The target is a bacterial DUF3237 domain-containing protein.

Target sequence: MPIELIPLCKAEAVLAPPMPVRDPYGSTLLIFEVESISVEGERIRAELAGQASADWMRLSPDMIGTLDVRVTLKTHDGALIYGEYRGRVNTVEGDPDVSAVVFAAPLFSTSDARYEWLNRIQVIAKGLVSADSRRLNYEMYEVR

Starting binder sequence: NDDSDEERRRRRRRMKQMAFLLMLLRAIIEDERRYWRRKNPDADDDDEEDEEKFKKSLPPNLLKMYNMLKNLEKEYEELEEKER

Co-folded model of the target and the binder:
């Protein structure tokens, strides 16, 4: 039984420069605060809400990045959506316009009846980090 | 400089790929340097002996990142020079 991927949305995030913190277990924590998000899709349009959204990325000595993201979004019609996800960051040789590729599996939550279908789906995402490392552009898909 | 168009495109792609890694490594190592400078206020960042002391102060995982940073910076400078 094959997996199907149904387009959900595209998202652009602008990130602040990272805040590095050395943790006691030997990996490096890099905290990227989110300056802005825009989300565009047939079923959802939203932007960043509040000031608490960030990525608590861990970077191994082998330069493997593991994302740990929490975001809050507000839809164009006023619903609040919470998102959280883990993922991987790599550098991928051969893509001329990006500095890194991200793969993630977001979970979204909301109490708004118009968007409660988000509570029941699994999402996967591919993201591209811009050449200036300031922007992250996701394409997100509902897994079926 | 007798670079083909393909060689210039490949060089520019490599430089873009390095930008993310350089940003991460610079953030990490400069934070460690700020900590080290607070404990070594008389040190001179431009002095080779003091730089070696900083390098020797790093735990193994950060020393690996330091060496990666220096290697990437050297490669980036070489690529940048060819662009001119």
């Amino acid at each position: 039984m094959p997996i199907e991927l149904i387009p959900l949305c595209k998202a652009e995030a602008v990130l602040a420069p990272p805040m590095p913190v050395r943790d006691p277990y030997g990996s490096t924590l890099l905290i990227f605060e989110v300056e802005s998000i825009s989300v565009e899709g047939e079923r959802i349009r939203a932007e960043l809400a509040g000031q608490a959204s960030a990525d608590w990325m861990r970077l191994s000595p082998d330069m493997i990045g593991t994302l740990d993201v929490r975001v809050t979004l507000k839809t164009h019609d006023g619903a609040l959506i919470y998102g959280e996800y883990r993922g991987r960051v790599n550098t991928v040789e051969g893509d001329p316009d990006v500095s890194a590729v991200v793969f993630a599996a977001p979970l979204f939550s909301t109490s708004d009846a118009r968007y409660e279908w988000l509570n029941r789906i699994q999402v996967i995402a591919k993201g591209l980090v811009s050449a200036d490392s300031r922007r992250l552009n996701y394409e997100m898909y509902e897994v079926r | 400089n007798d670079d083909s168009d393909e060689e210039r495109r490949r060089r520019r792609r490599r430089m873009k790929q390095m930008a993310f890694l350089l940003m991460l490594l610079r953030a990490i190592i400069e934070d460690e340097r700020r900590y080290w400078r607070r404990k070594n206020p008389d040190a001179d960042d431009d002095d080779e002996e003091d730089e070696e002391k900083f390098k020797k102060s790093l735990p193994p995982n950060l020393l690996k990142m330091y060496n990666m940073l220096k290697n990437l910076e050297k490669e980036y400078e070489e690529l940048e020079e060819k662009e001119r």

All structures and effects on binding described here are computed predictions, not measurements.

## Trial 1: Arg13Met + Ile28Phe

In the binder's first helix, Arg13 rests against target Pro96, and Ile28 against target Thr28 and Leu30. What happens when they become methionine and phenylalanine?

Prediction: The pair is strongly damaging, and the starting design remains the running best. No reliable binding arrangement emerges. The phenylalanine ring may crowd the target's strand, but the effects of the two replacements cannot be separated.

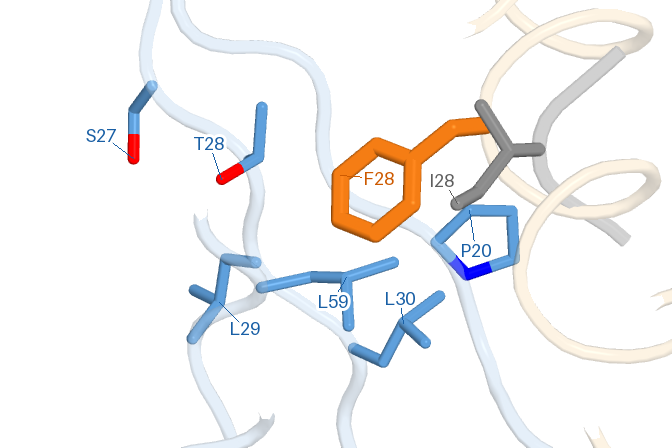
Ile28Phe near target Thr28 and Leu30, with the old side chain gray, the new one orange and target residues blue. The close-ups each come from a single predicted structure, whose polar contacts are dashed; the discussion ignores those that don't recur across predictions.

## Trial 2: Leu24Pro + Lys64Ile

Binder Leu24, in the first helix, touches target Leu30, Met57 and Leu59. Binder Lys64, in the third, meets target Pro61 and forms a salt bridge with target Asp62. How do proline and isoleucine fare here?

Prediction: Together they are severely damaging, leaving the binder's placement uncertain. Proline could distort the helix and isoleucine cannot keep the salt bridge, so either may contribute.

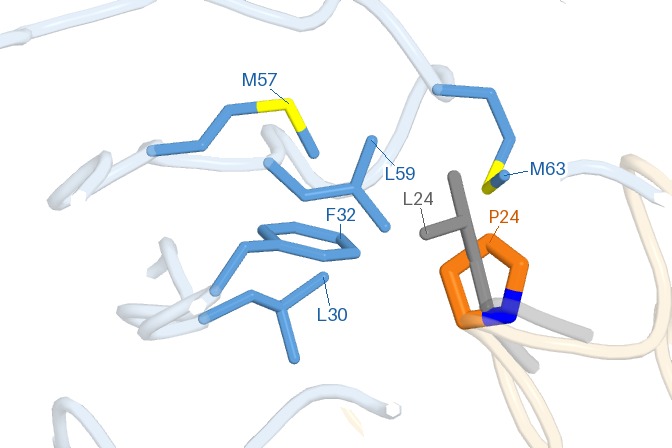
Leu24Pro beside target Leu30, Met57 and Leu59.

## Trial 3: Arg13Gln

Binder Arg13 lies against target Pro96, in a loop. What does uncharged glutamine do in its place?

Prediction: The replacement is tolerated, with no clear change, and is not kept. Glutamine still touches target Pro96, suggesting that this contact needs no positive charge.

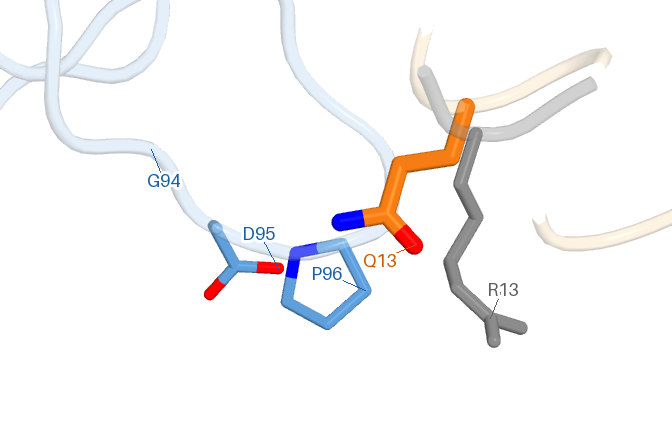
Arg13Gln beside target Gly94, Asp95 and Pro96.

## Trial 4: Ala27Leu

Binder Ala27, in the first helix, only grazes target Pro18 and Pro20. What follows from enlarging it to leucine?

Prediction: Leucine is damaging, and the complex cannot be modelled with confidence. The space beside these prolines may be too shallow for much more than a methyl group.

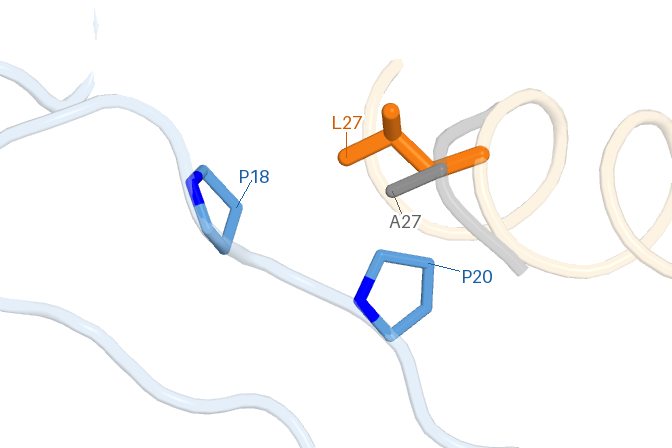
Ala27Leu near target Pro18 and Pro20.

## Trial 5: Leu25Val

Binder Leu25, in the first helix, contacts target Met63. How does the shorter valine compare?

Prediction: This replacement is damaging and yields no dependable bound structure. Valine may fall short of the methionine, and its branching next to the backbone is generally less suited to a helix.

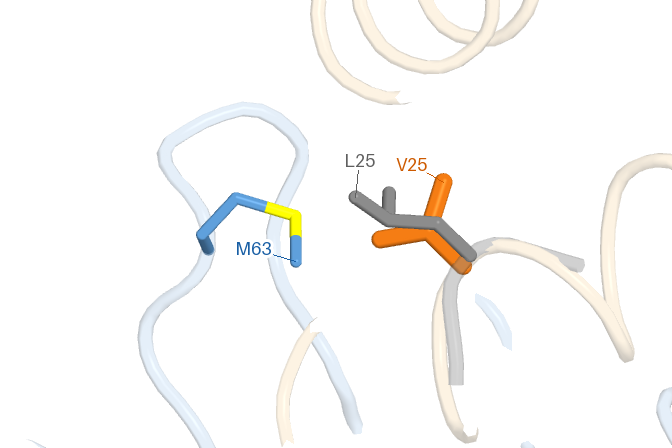
Leu25Val beside target Met63.

## Trial 6: Asp31Glu

Binder Asp31, further along the first helix, touches target Pro20. What changes with glutamate, which has the same charge and one more carbon?

Prediction: Glutamate is advantageous, and this design becomes the running best. It keeps the contact with target Pro20 and adds one with target Arg22. The extra length probably brings its acidic side chain within reach of the positive arginine.

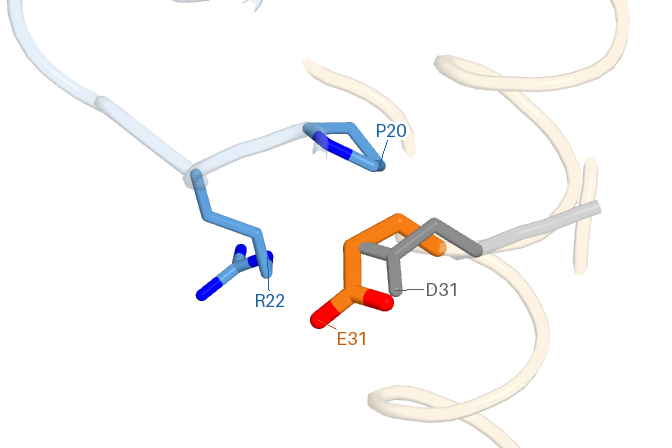
Asp31Glu with target Pro20 and Arg22.

## Trial 7: Leu24His

In the running best, binder Leu24 sits against target Leu30 and Leu59. How does histidine fare on these strands?

Prediction: The effect is strongly damaging, with no trustworthy placement of the binder. A rigid, polar ring probably fits poorly against the two leucines.

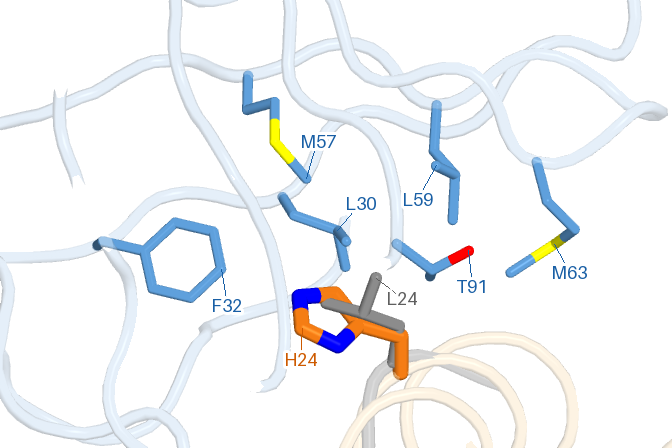
Leu24His among target Leu30, Met57 and Leu59.

## Trial 8: Leu24Tyr

What if binder Leu24, still facing target Leu30 and Leu59, becomes tyrosine?

Prediction: Tyrosine is also severely damaging, and the bound arrangement is unresolved. Taken with histidine, it suggests that this site lacks room for an aromatic ring.

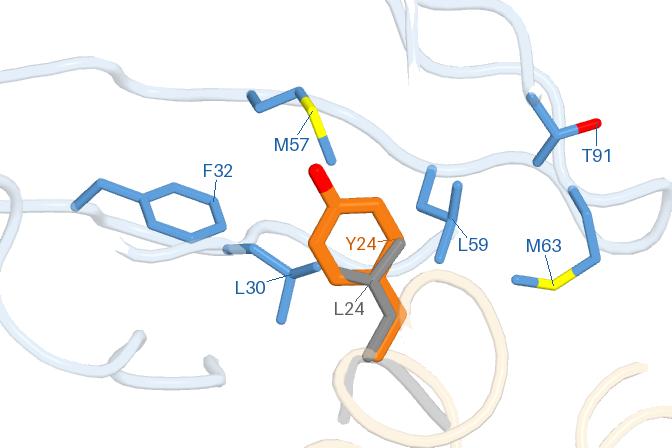
Leu24Tyr among target Leu30, Phe32 and Leu59.

## Trial 9: Ala27Asp

Binder Ala27 now lightly brushes target Pro18, Pro20 and Leu30. What is the effect of aspartate here?

Prediction: Aspartate is highly damaging, and no convincing complex emerges. Burying a charge among these nonpolar side chains would probably strip away its water without supplying a partner.

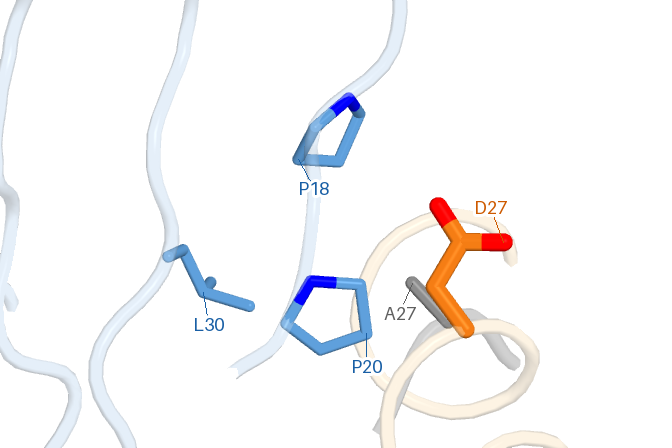
Ala27Asp near target Pro18, Pro20 and Leu30.

## Trial 10: Phe20Glu + Met23Val

In the binder's first helix, Phe20 lies across target Val89, Thr91, Ser99, Ala100 and Val129, while Met23 touches target Pro18. What do glutamate and valine do in their places?

Prediction: The combination is strongly damaging and leaves the binder without a reliable position. Exchanging a broad aromatic contact for a charge is a plausible cause, although shortening the methionine may also matter.

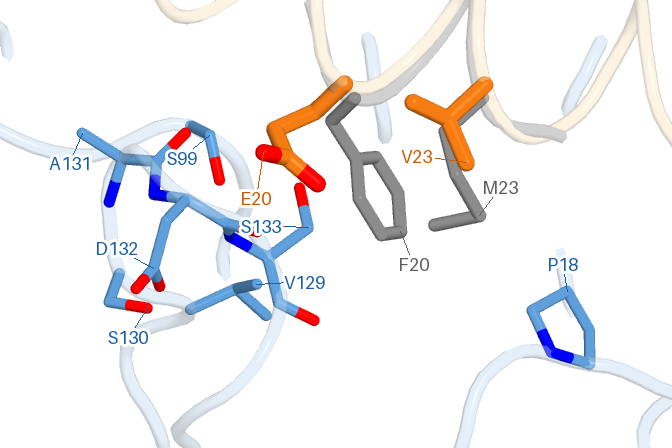
Phe20Glu + Met23Val laid onto the earlier design's pose, near target Pro18, Ser99 and Val129.

## Trial 11: Arg13Lys

In the running best, binder Arg13 touches target Pro96 and forms a salt bridge with target Glu93. How does lysine compare?

Prediction: Lysine is tolerated but brings no clear gain, so arginine stays. The contact with target Pro96 survives while the salt bridge disappears, suggesting that this bridge contributes little.

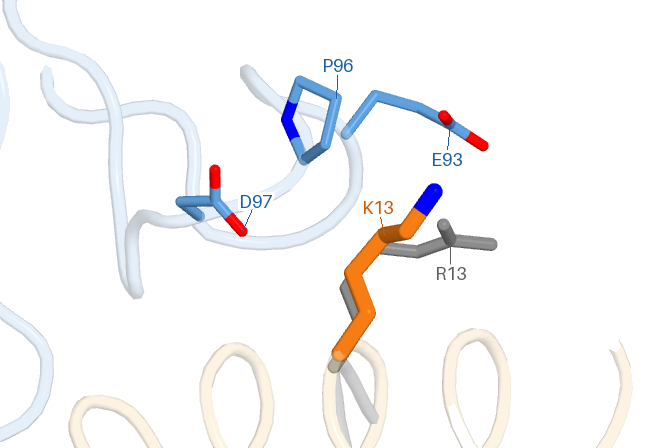
Arg13Lys near target Glu93, Pro96 and Asp97.

## Trial 12: Leu24Val

Binder Leu24 contacts target Leu30 and Leu59. What happens when it shrinks to valine?

Prediction: The smaller residue is advantageous and joins Glu31 in the running best. Valine retains both leucine contacts. Binder Phe20 gains target Met57 and loses target Val129, while binder Met65 leaves target Leu59. Less bulk may let the helix settle more comfortably onto the strands.

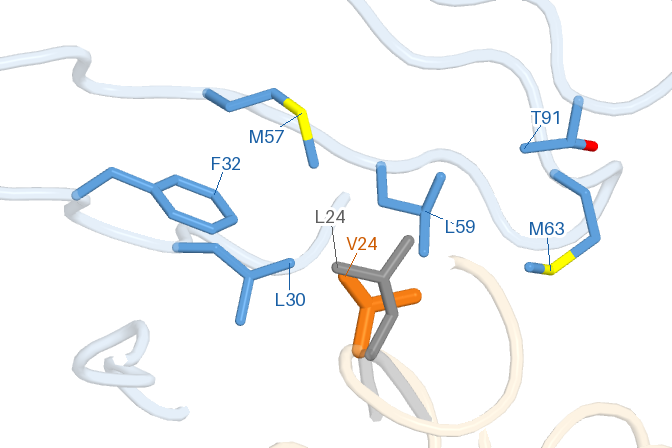
Leu24Val among target Leu30, Met57 and Leu59.

## Trial 13: Ala19Gly

Binder Ala19, in the first helix, makes only glancing contact with target Ser99, Ala131 and Ser133. What does removing its methyl group do?

Prediction: Glycine is advantageous and is carried forward. Its own contacts remain faint, but the backbone of binder Phe20 gains a hydrogen bond to target Ser133. Losing the methyl may allow a closer approach to this target loop.

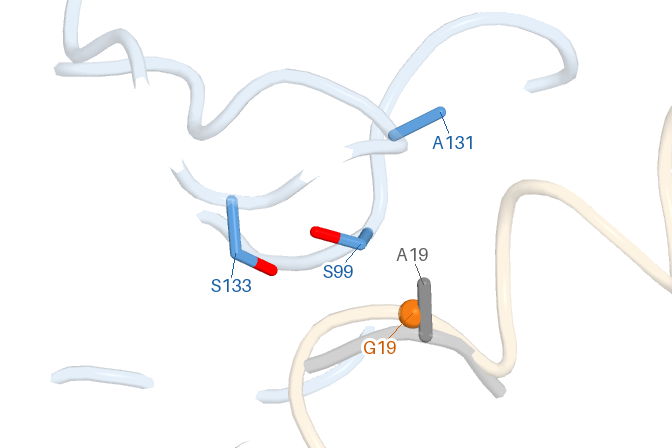
Ala19Gly near target Ser99, Ala131 and Ser133.

## Trial 14: Gln17Met

Binder Gln17, in the first helix, currently skims target Val98 and Ser99. How does nonpolar methionine fare?

Prediction: The replacement is severely damaging. Methionine contacts target Val92 and Glu93. Binder Lys16 gains a hydrogen bond to the backbone of target Pro96 but stops packing against target Asp97, and binder Phe20 loses its backbone hydrogen bond to target Ser133. The new contacts may come at the expense of more useful ones.

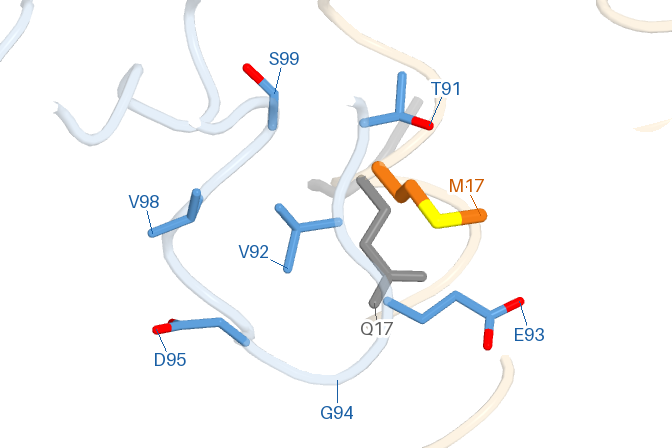
Gln17Met near target Val92, Glu93, Val98 and Ser99.

## Trial 15: Val24Thr

Binder Val24 touches target Leu30 and Leu59. What happens with threonine, which swaps one methyl group for a hydroxyl?

Prediction: Threonine is advantageous and enters the running best. Both leucine contacts persist. Binder Pro59, in a loop, now meets target Tyr25, and binder Met65 meets target Pro61. The compact shape probably preserves the fit, but the contacts do not explain why the hydroxyl helps.

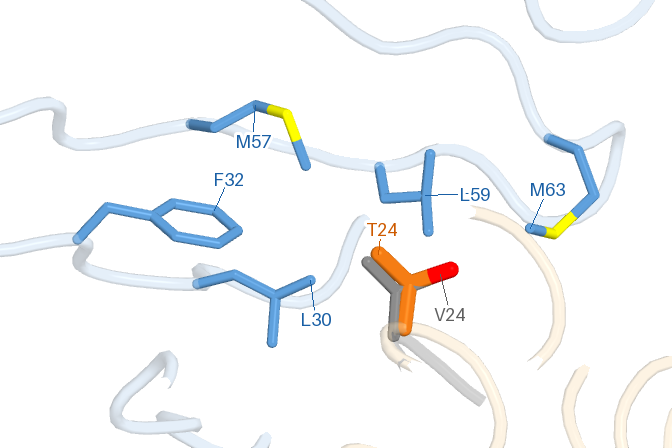
Val24Thr among target Leu30, Met57 and Leu59.

## Trial 16: Lys16Arg

Binder Lys16, in the first helix, lies against target Asp97 and Ala131 and forms a salt bridge with the aspartate. What does arginine do here?

Prediction: The exchange is tolerated and essentially neutral, so lysine stays. Arginine makes the same contacts, suggesting that either positive side chain can serve.

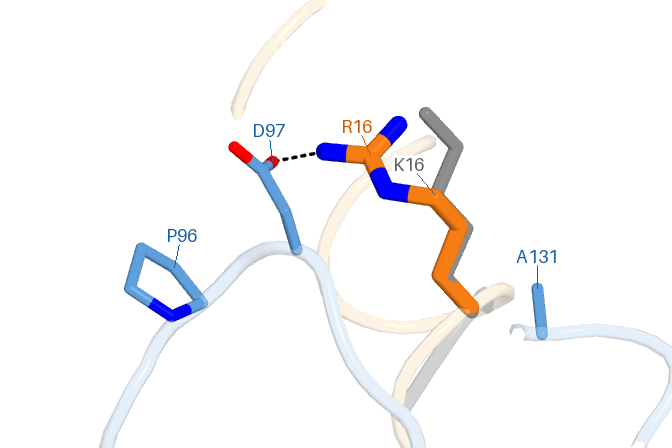
Lys16Arg beside target Pro96, Asp97 and Ala131.

## Trial 17: Asn61Asp

Binder Asn61, in the third helix, rests on target Pro61. How does the similarly shaped but negative aspartate compare?

Prediction: Aspartate is damaging and is not kept. It still touches target Pro61, but binder Pro59 loses target Pro24 and Tyr25, and binder Glu31 loses target Arg22. The charge may shift how the binder meets that target loop.

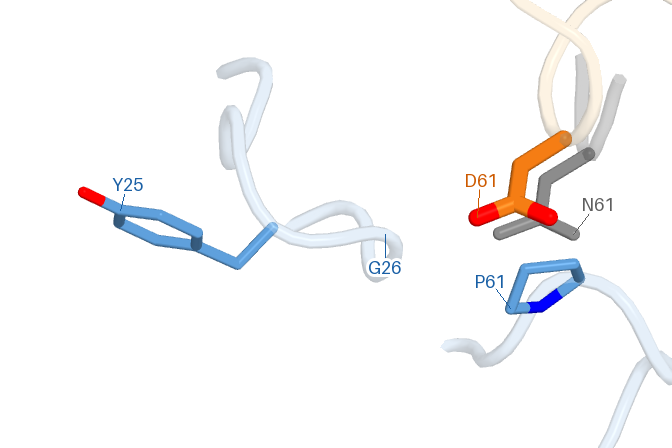
Asn61Asp near target Tyr25, Gly26 and Pro61.

## Trial 18: Leu21Pro + Ile28Val

In the binder's first helix, Leu21 touches target Met63 and Thr91, and Ile28 touches target Thr28 and Leu30. What follows when they become proline and valine?

Prediction: Together they are advantageous, and both are kept. Binder Pro21 retains only target Thr91, while binder Val28 keeps both partners. The backbone of binder Gly19 gains a hydrogen bond to target Ser133, and target Leu59 now meets binder Met65 instead of Thr24. Although proline often disrupts helices, reduced bulk or a small bend may improve the fit here. Neither replacement can be credited alone.

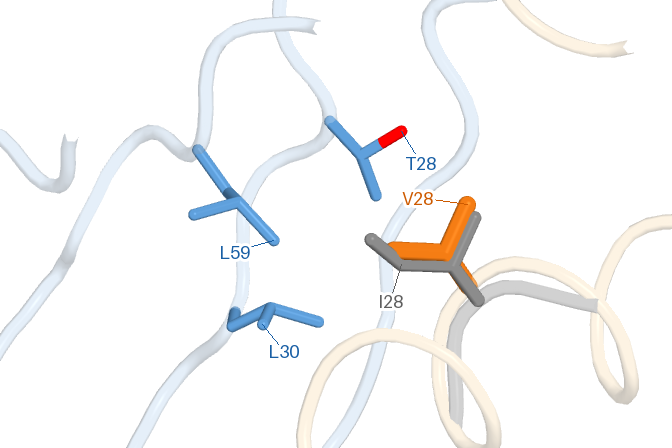
Ile28Val beside target Thr28, Leu30 and Leu59.

## The overall best

The best design carries Ala19Gly + Leu21Pro + Leu24Thr + Ile28Val + Asp31Glu. This set is predicted to be strongly advantageous over the start, with a confidently modelled interface.

Final binder sequence: NDDSDEERRRRRRRMKQMGFPLMTLRAVIEEERRYWRRKNPDADDDDEEDEEKFKKSLPPNLLKMYNMLKNLEKEYEELEEKER

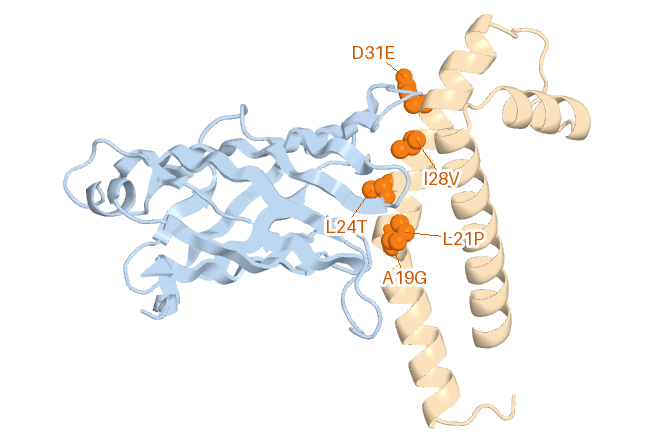
The whole final complex, with the target pale blue, the binder pale orange and side chains that differ from the start as orange spheres.

## What this target wants from a binder

The predictions favor a helix that lays a mostly nonpolar face across the target's strands. Binder Phe20 supplies an aromatic contact with target Met57, Val89, Ser99 and Ala100. Nearby, binder Met23 reaches target Pro18 and Phe32, and binder Leu25 reaches target Met63. From the third helix, binder Met65 and Met68 add nonpolar contacts around target Leu59, Pro61 and Met63.

Between these larger side chains, compact binder residues are favored: glycine at 19 beside target Ser133, threonine or valine at 24 against target Leu30, and alanine at 27. Binder Pro21 and Val28 are supported only as a pair.

At the edges, the modelled interface matches lysine or arginine at binder position 16 with target Asp97, and binder Glu31 and Glu32 with target Arg22. Binder position 13 accepts arginine, lysine or glutamine.

In the binder, the predictions argue against aromatic rings at 24, bulk or negative charge at 27, valine at 25, methionine at 17 and aspartate at 61. Replacing Phe20 with glutamate is also suspect, though the evidence comes only from a double replacement.